Client: The target is a heme-binding protein with this sequence: MSDLKVVPFQKPSHHNLDNDQVIRLLKQALERAENGGCHSVAVIQLDDEGNAIDCWHNGGRPYVMVGAMESLKTDFIHAHIERR

The starting minibinder is: GREELERILEREREEGRREFEEIVERYGLEDEGLKRFFARQLDDNFDSMASLARYFLEERGEELDLEEYREGAQVHLDVLEKLIKEIVENQ

Predicted starting complex, target first:
Amino acid sequence: MSDLKVVPFQKPSHHNLDNDQVIRLLKQALERAENGGCHSVAVIQLDDEGNAIDCWHNGGRPYVMVGAMESLKTDFIHAHIERR
Amino acid sequence: GREELERILEREREEGRREFEEIVERYGLEDEGLKRFFARQLDDNFDSMASLARYFLEERGEELDLEEYREGAQVHLDVLEKLIKEIVENQ
């Protein structure tokens, strides 16, 4: 397996700025999981080709997981009603 | 059985609707369009949870875990309350 050396800083394009936000949020989620207290997770990622990529782990609380996913949907849709 | 499950599911939905109405009254949300939007979101969550409960009973023989079912409803209601409070306080 080769070891790749990546240039430490690249000037962002529009695509890089969106991806930077995705990375930031995923790092925050990872940190919360590493600090403990998480038993369930659901992730949806949209790529530049229009694919929806999902993964999840349910720690045995499926109704709470449904409620959490619905809460995210409600929050997201409401944010777009009020802000555009 | 299935008939008892359906009675429980309907009871829990009605309790959730009542709690939602109390939240609307508590904060004084007046926008009818937003009230309809949030009421639909409440029903969507109950529809999804009910589908899962029916599957567990019919395909796995598992009785409803009512405590967790209520927690699923409450997680969503808490977000509805937070959003409603923010809407009214920012008007």

Where do they meet?

Consultant: The binder's helices 2 and 3 lie along a mostly helical stretch of the target, from Arg61 and Tyr63, past Gly67 and Thr74, to His78 and Ile81. All structures and binding changes here are computed, not measured.

Client: In the first round, is binding lost with the binder edits L34Y/H76V/V79K?

Consultant: No, a gain is predicted, and this becomes the working design. On helix 2, Tyr34 rests against target His78, which leucine only grazed. On helix 3, Val76 meets target Gly67, giving up histidine's contacts with Glu70, Ser71 and Thr74. Lys79 still touches target Ser71 and adds a salt bridge to Asp75. Better fit and charge pairing may both contribute.

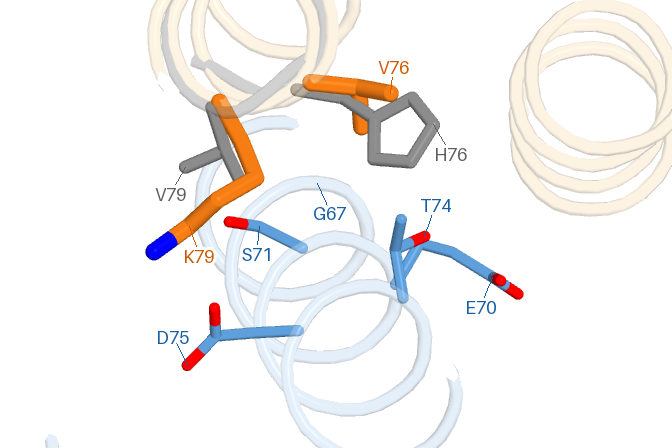
H76V/V79K beside target Gly67, Thr74 and Asp75, with old side chains gray, new ones orange and target residues blue. Only one of the repeated predictions is pictured each time, with dashes for its possible hydrogen bonds; the discussion ignores those that don't recur across predictions.

Client: Up, down, or flat: binding after S48N/M49K/L52V?

Consultant: Down, in the prediction, so these helix 2 edits are dropped. Asn48 keeps the hydrogen bond to target Glu70, but the shorter Val52 loses target Pro62. Lys49 lies against target Tyr63 and Val66 as methionine did, where a charge is probably unwelcome.

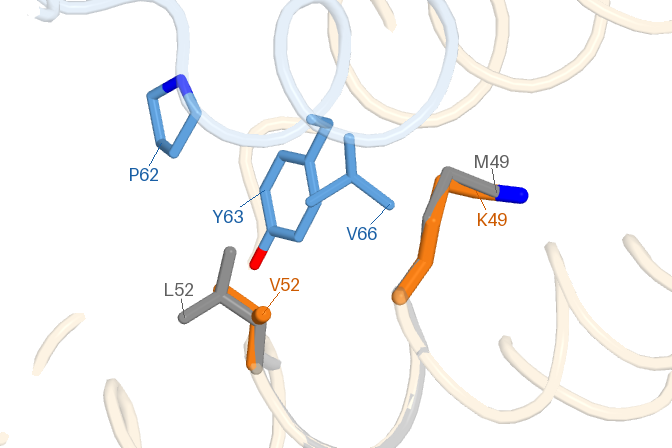
L52V/M49K beside target Pro62, Tyr63 and Val66.

Client: Verdict on Y34L/F56L/E68D/V76K?

Consultant: Detrimental, as modelled, and not kept. Leu34 and Leu56 hardly reach target His78 and Tyr63, which the aromatic rings covered. On helix 3, Asp68 gains a salt bridge to target Arg61 but loses the hydrogen bond to Val64's backbone. Lys76 trades target Gly67 for hydrogen bonds to Glu70 and Thr74, apparently too little compensation.

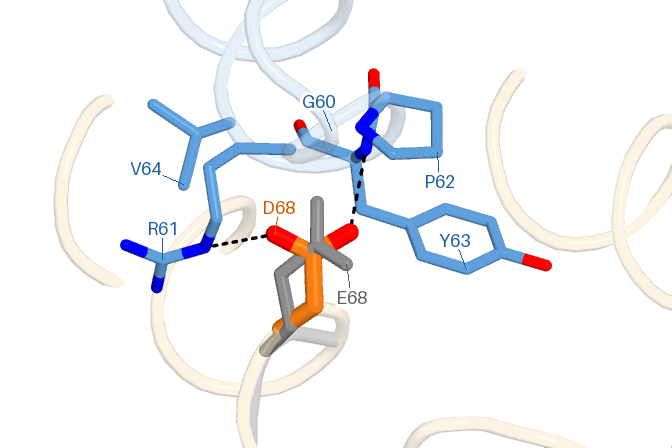
E68D beside target Arg61, Tyr63 and Val64.

Client: Is binding lost with A53G/L80V/L83I?

Consultant: No, it's predicted to be preserved, and the working design stands. Gly53 on helix 2 largely lets go of target Tyr63. On helix 3, Val80 stays marginal to target Thr74, and Ile83 meets target His78 as leucine did. Extra packing by binder Phe37 may offset the lost methyl group at 53.

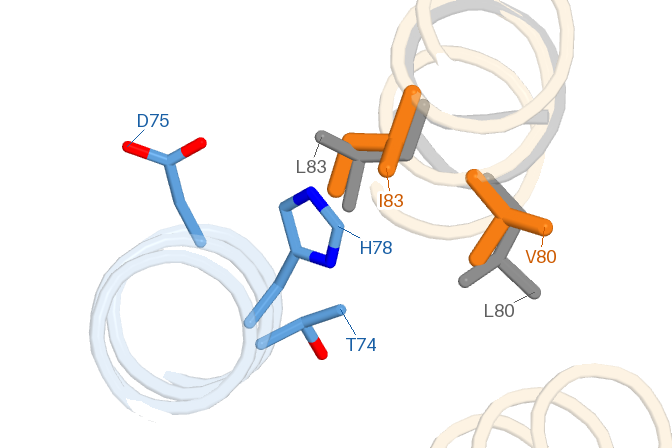
L83I/L80V beside target Thr74, Asp75 and His78.

Client: Up, down, or flat after V75L/V76A?

Consultant: Far down, by prediction, so both valines stay. They sit against target Gly67, whose lack of a side chain allows close approach. Ala76 loses that contact, while the longer Leu75 spreads onto target Val64 and Ala68. Extra bulk beside a new gap could spoil the fit between helices.

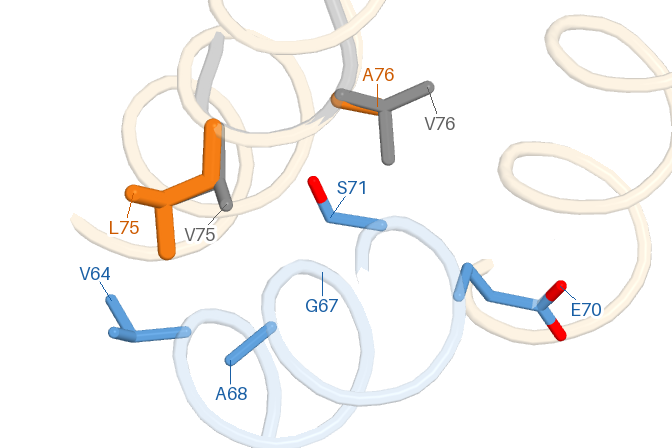
V75L/V76A beside target Val64, Gly67 and Ala68.

Client: Verdict on F37E/V75I?

Consultant: Detrimental to predicted binding, so neither is kept. Phe37 on helix 2 leans on target Ile77, which Glu37 scarcely reaches, and a carboxylate is a poor partner for a hydrocarbon side chain. That loss plausibly outweighs Ile75's added contact with target Val64.

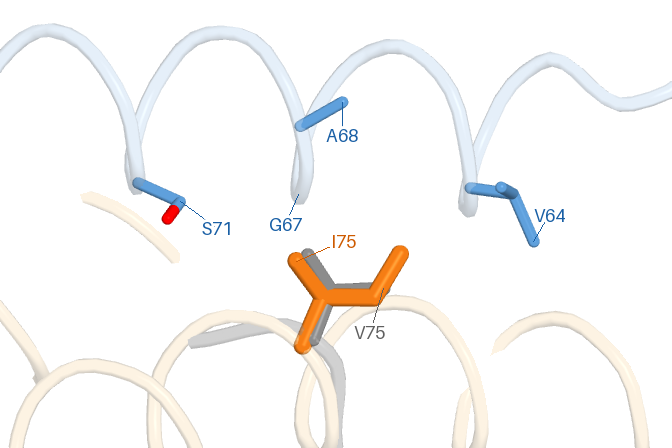
V75I beside target Val64 and Gly67.

Client: Does F56Y/E71A cost any binding?

Consultant: No, computed binding holds, and the working design is unchanged. Tyr56 covers target Pro62 and Tyr63 as phenylalanine did. Ala71 on helix 3 gives up the salt bridge to target Arg61, but binder Glu68 takes it over while shedding some other contacts, which may explain the even result.

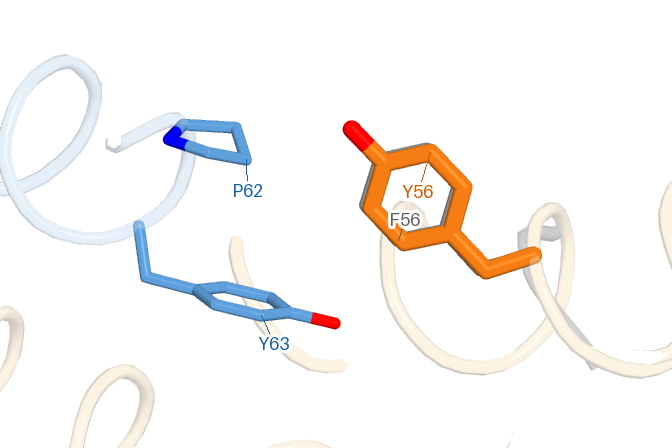
F56Y beside target Pro62 and Tyr63.

Client: Is binding up, down, or flat with Y34W/F37Y/D44F/Y69P?

Consultant: Down, as computed, and the set is discarded. Trp34 extends to target Ile81, and Tyr37 hydrogen-bonds to target Thr74's backbone. However, Phe44 on helix 2 forfeits the salt bridge to target Lys73. Pro69 still touches target Tyr63, but proline may distort helix 3.

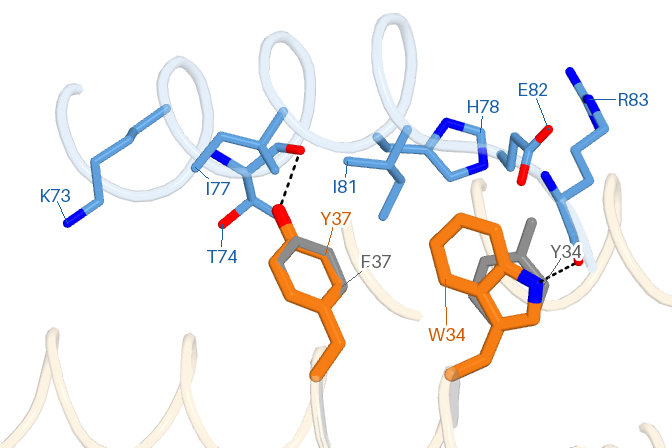
F37Y/Y34W beside target Thr74, Ile77, His78 and Ile81.

Client: What is the verdict on E68S/E71I?

Consultant: Detrimental in the model, so both glutamates remain. Ser68 touches only target Arg61, losing glutamate's hydrogen bonds to the backbone of target Tyr63 and Val64. Ile71 exchanges its salt bridge for packing against target Val64. Binder Asp65 pairs with target Arg61 instead, which hints that the backbone bonds are the greater loss.

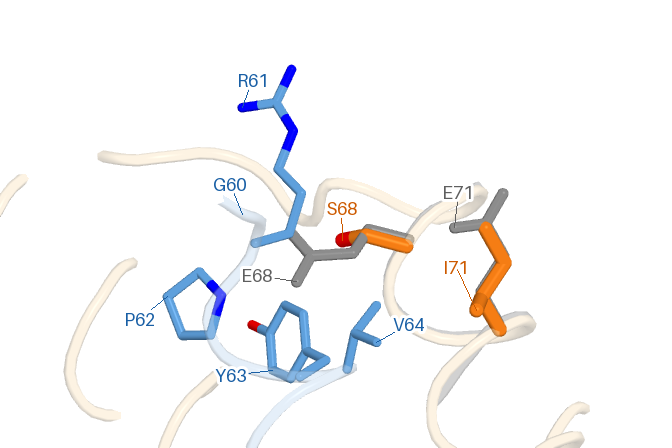
E68S/E71I beside target Arg61, Tyr63 and Val64.

Client: Is binding lost with E15A/Q41S?

Consultant: No, it's predicted to improve, and both edits join the working design. On helix 2, Gln41 only rested against target Thr74, whereas Ser41 also hydrogen-bonds to it, though binder Asp44 loses its salt bridge. A short hydroxyl side chain seems to suit that threonine. Position 15 on helix 1 makes no lasting target contact, but an indirect contribution remains possible.

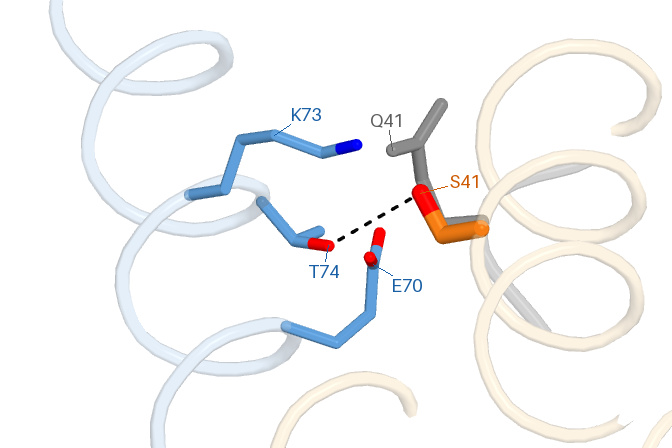
Q41S beside target Glu70, Lys73 and Thr74.

Client: Up, down, or flat: binding after F56M/L80M?

Consultant: Flat, by prediction, and neither is carried forward. Met56 only brushes target Tyr63, where phenylalanine covered both it and Pro62. Met80 loses an already faint contact with target Thr74. The contacts don't explain why the lost packing is tolerated.

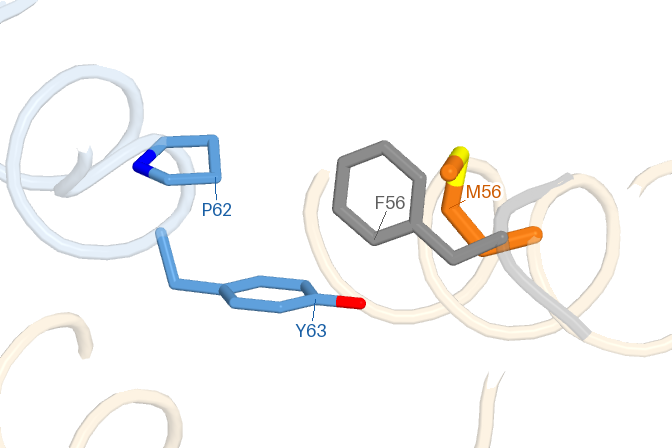
F56M beside target Pro62 and Tyr63.

Client: Verdict on F37Y/E68D/K79D/L80A?

Consultant: Predicted to be detrimental, so they are set aside. Asp79 puts a negative charge near target Asp75, turning a salt bridge into likely repulsion. Asp68 again pairs with target Arg61 but misses Val64's backbone. Tyr37 packs as phenylalanine did and position 80 was peripheral, so those look less responsible.

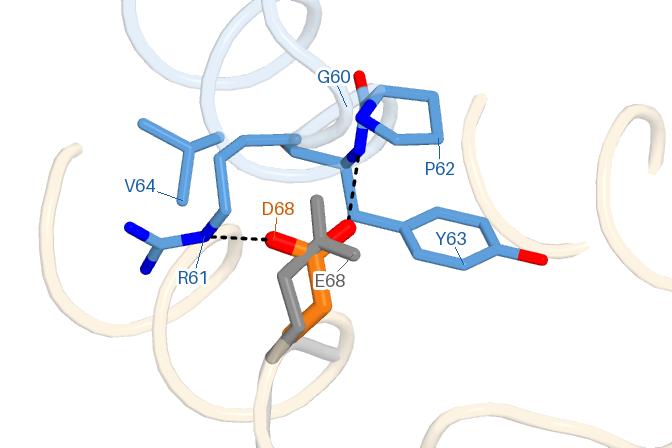
E68D beside target Arg61, Tyr63 and Val64.

Client: Is any binding lost with E30K/N45L/L80I/I87T?

Consultant: No, modelled binding rises, making this the working design. On helix 2, Leu45 keeps asparagine's contact with target Glu70 and adds Val66, a natural nonpolar partner. On helix 3, Thr87 hydrogen-bonds to target His78, where isoleucine only packed. Binder Asp44 also regains target Lys73. Loop residue Lys30 and Ile80 have no stable target contact, but no single edit can be credited.

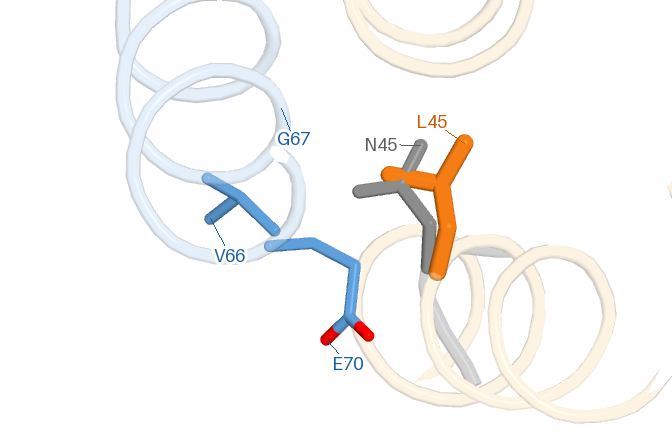
N45L beside target Val66, Gly67 and Glu70.

Client: Up, down, or flat with E21R/E32P/A50S?

Consultant: Flat, as computed, so the working design stays. These positions on helices 1 and 2 don't engage the target before or after, which fits the result.

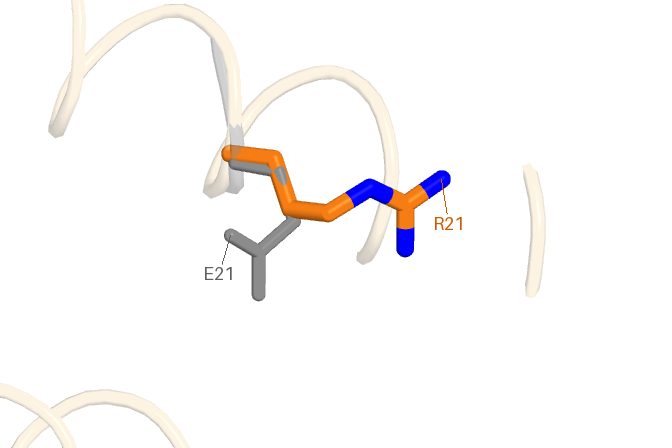
E21R, with no target residue near enough to draw.

Client: Your verdict on D31G/E68Y/G72M/L83I?

Consultant: Strongly detrimental in the prediction, and not adopted. The binder can't be placed reliably, so only the old contacts offer clues. Tyr68 removes the carboxylate that bonded to the target backbone. Gly72 on helix 3 skims target Tyr63, Val64 and Gly67, where methionine may not fit. Ile83 was tolerated earlier, and Gly31 is in a loop that made no lasting target contact.

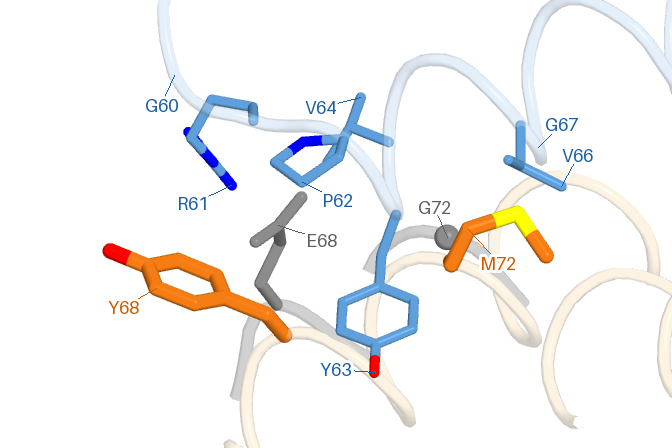
E68Y/G72M beside target Arg61, Tyr63, Val64 and Gly67.

Client: Is binding lost with R26K/E32P?

Consultant: No, it's expected to be preserved, and the edits are left out. Position 26 on helix 1 keeps its positive charge, and neither it nor position 32 on helix 2 engages the target in either form.

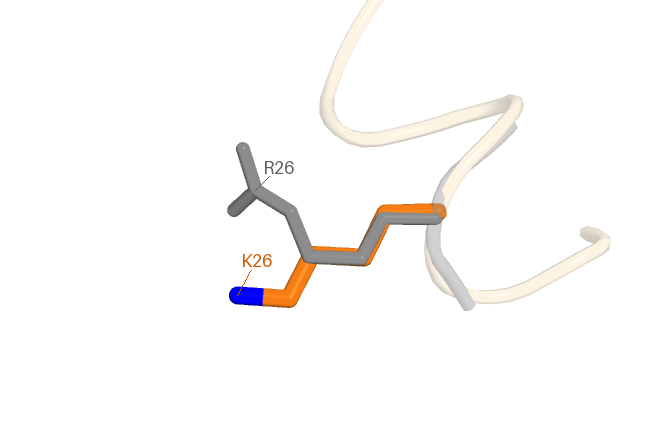
R26K, with no target residue near enough to draw.

Client: Which design is best overall?

Consultant: The one carrying E15A/E30K/L34Y/Q41S/N45L/H76V/V79K/L80I/I87T. It is predicted to bind far better than the start, with a confidently modelled interface.

Its sequence is: GREELERILEREREAGRREFEEIVERYGLKDEGYKRFFARSLDDLFDSMASLARYFLEERGEELDLEEYREGAQVVLDKIEKLIKETVENQ

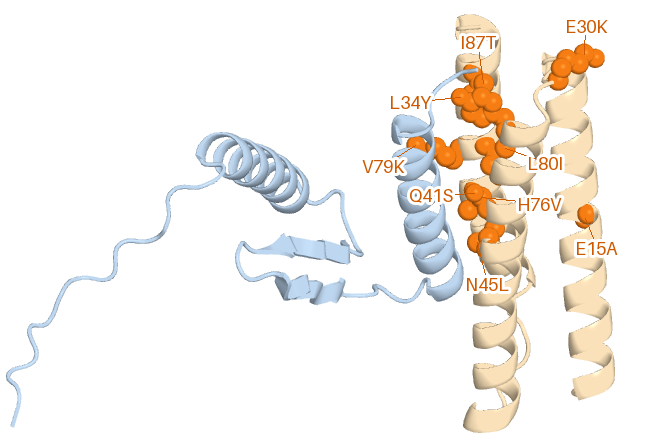
The whole final complex, with the target pale blue, the binder pale orange and side chains that differ from the start as orange spheres.

Client: So what does this target want from a binder?

Consultant: The predictions favor a closely fitted nonpolar face with well-placed polar partners, though the edits came in groups, so individual roles are inferred. Aromatic rings at binder positions 34, 37 and 38 cover target Thr74, Ile77, His78 and Ile81. Binder Met49, Leu52, Phe56 and Tyr69 surround target Tyr63, with some latitude at 56. Binder Leu45 reaches target Val66, and compact valines at binder 75 and 76 fit over target Gly67.

Among polar contacts, they favor glutamate at binder 68, long enough to bond to the backbone of target Tyr63 and Val64. Binder Lys79 and Asp44 complement target Asp75 and Lys73, while the small hydroxyl side chains of binder Ser41 and Thr87 meet target Thr74 and His78.

On the binder, they argue against charges at 37 or 49, an acid at 79, a shorter or aromatic residue at 68, proline at 69, bulk at 72, and enlarging 75 while shrinking 76.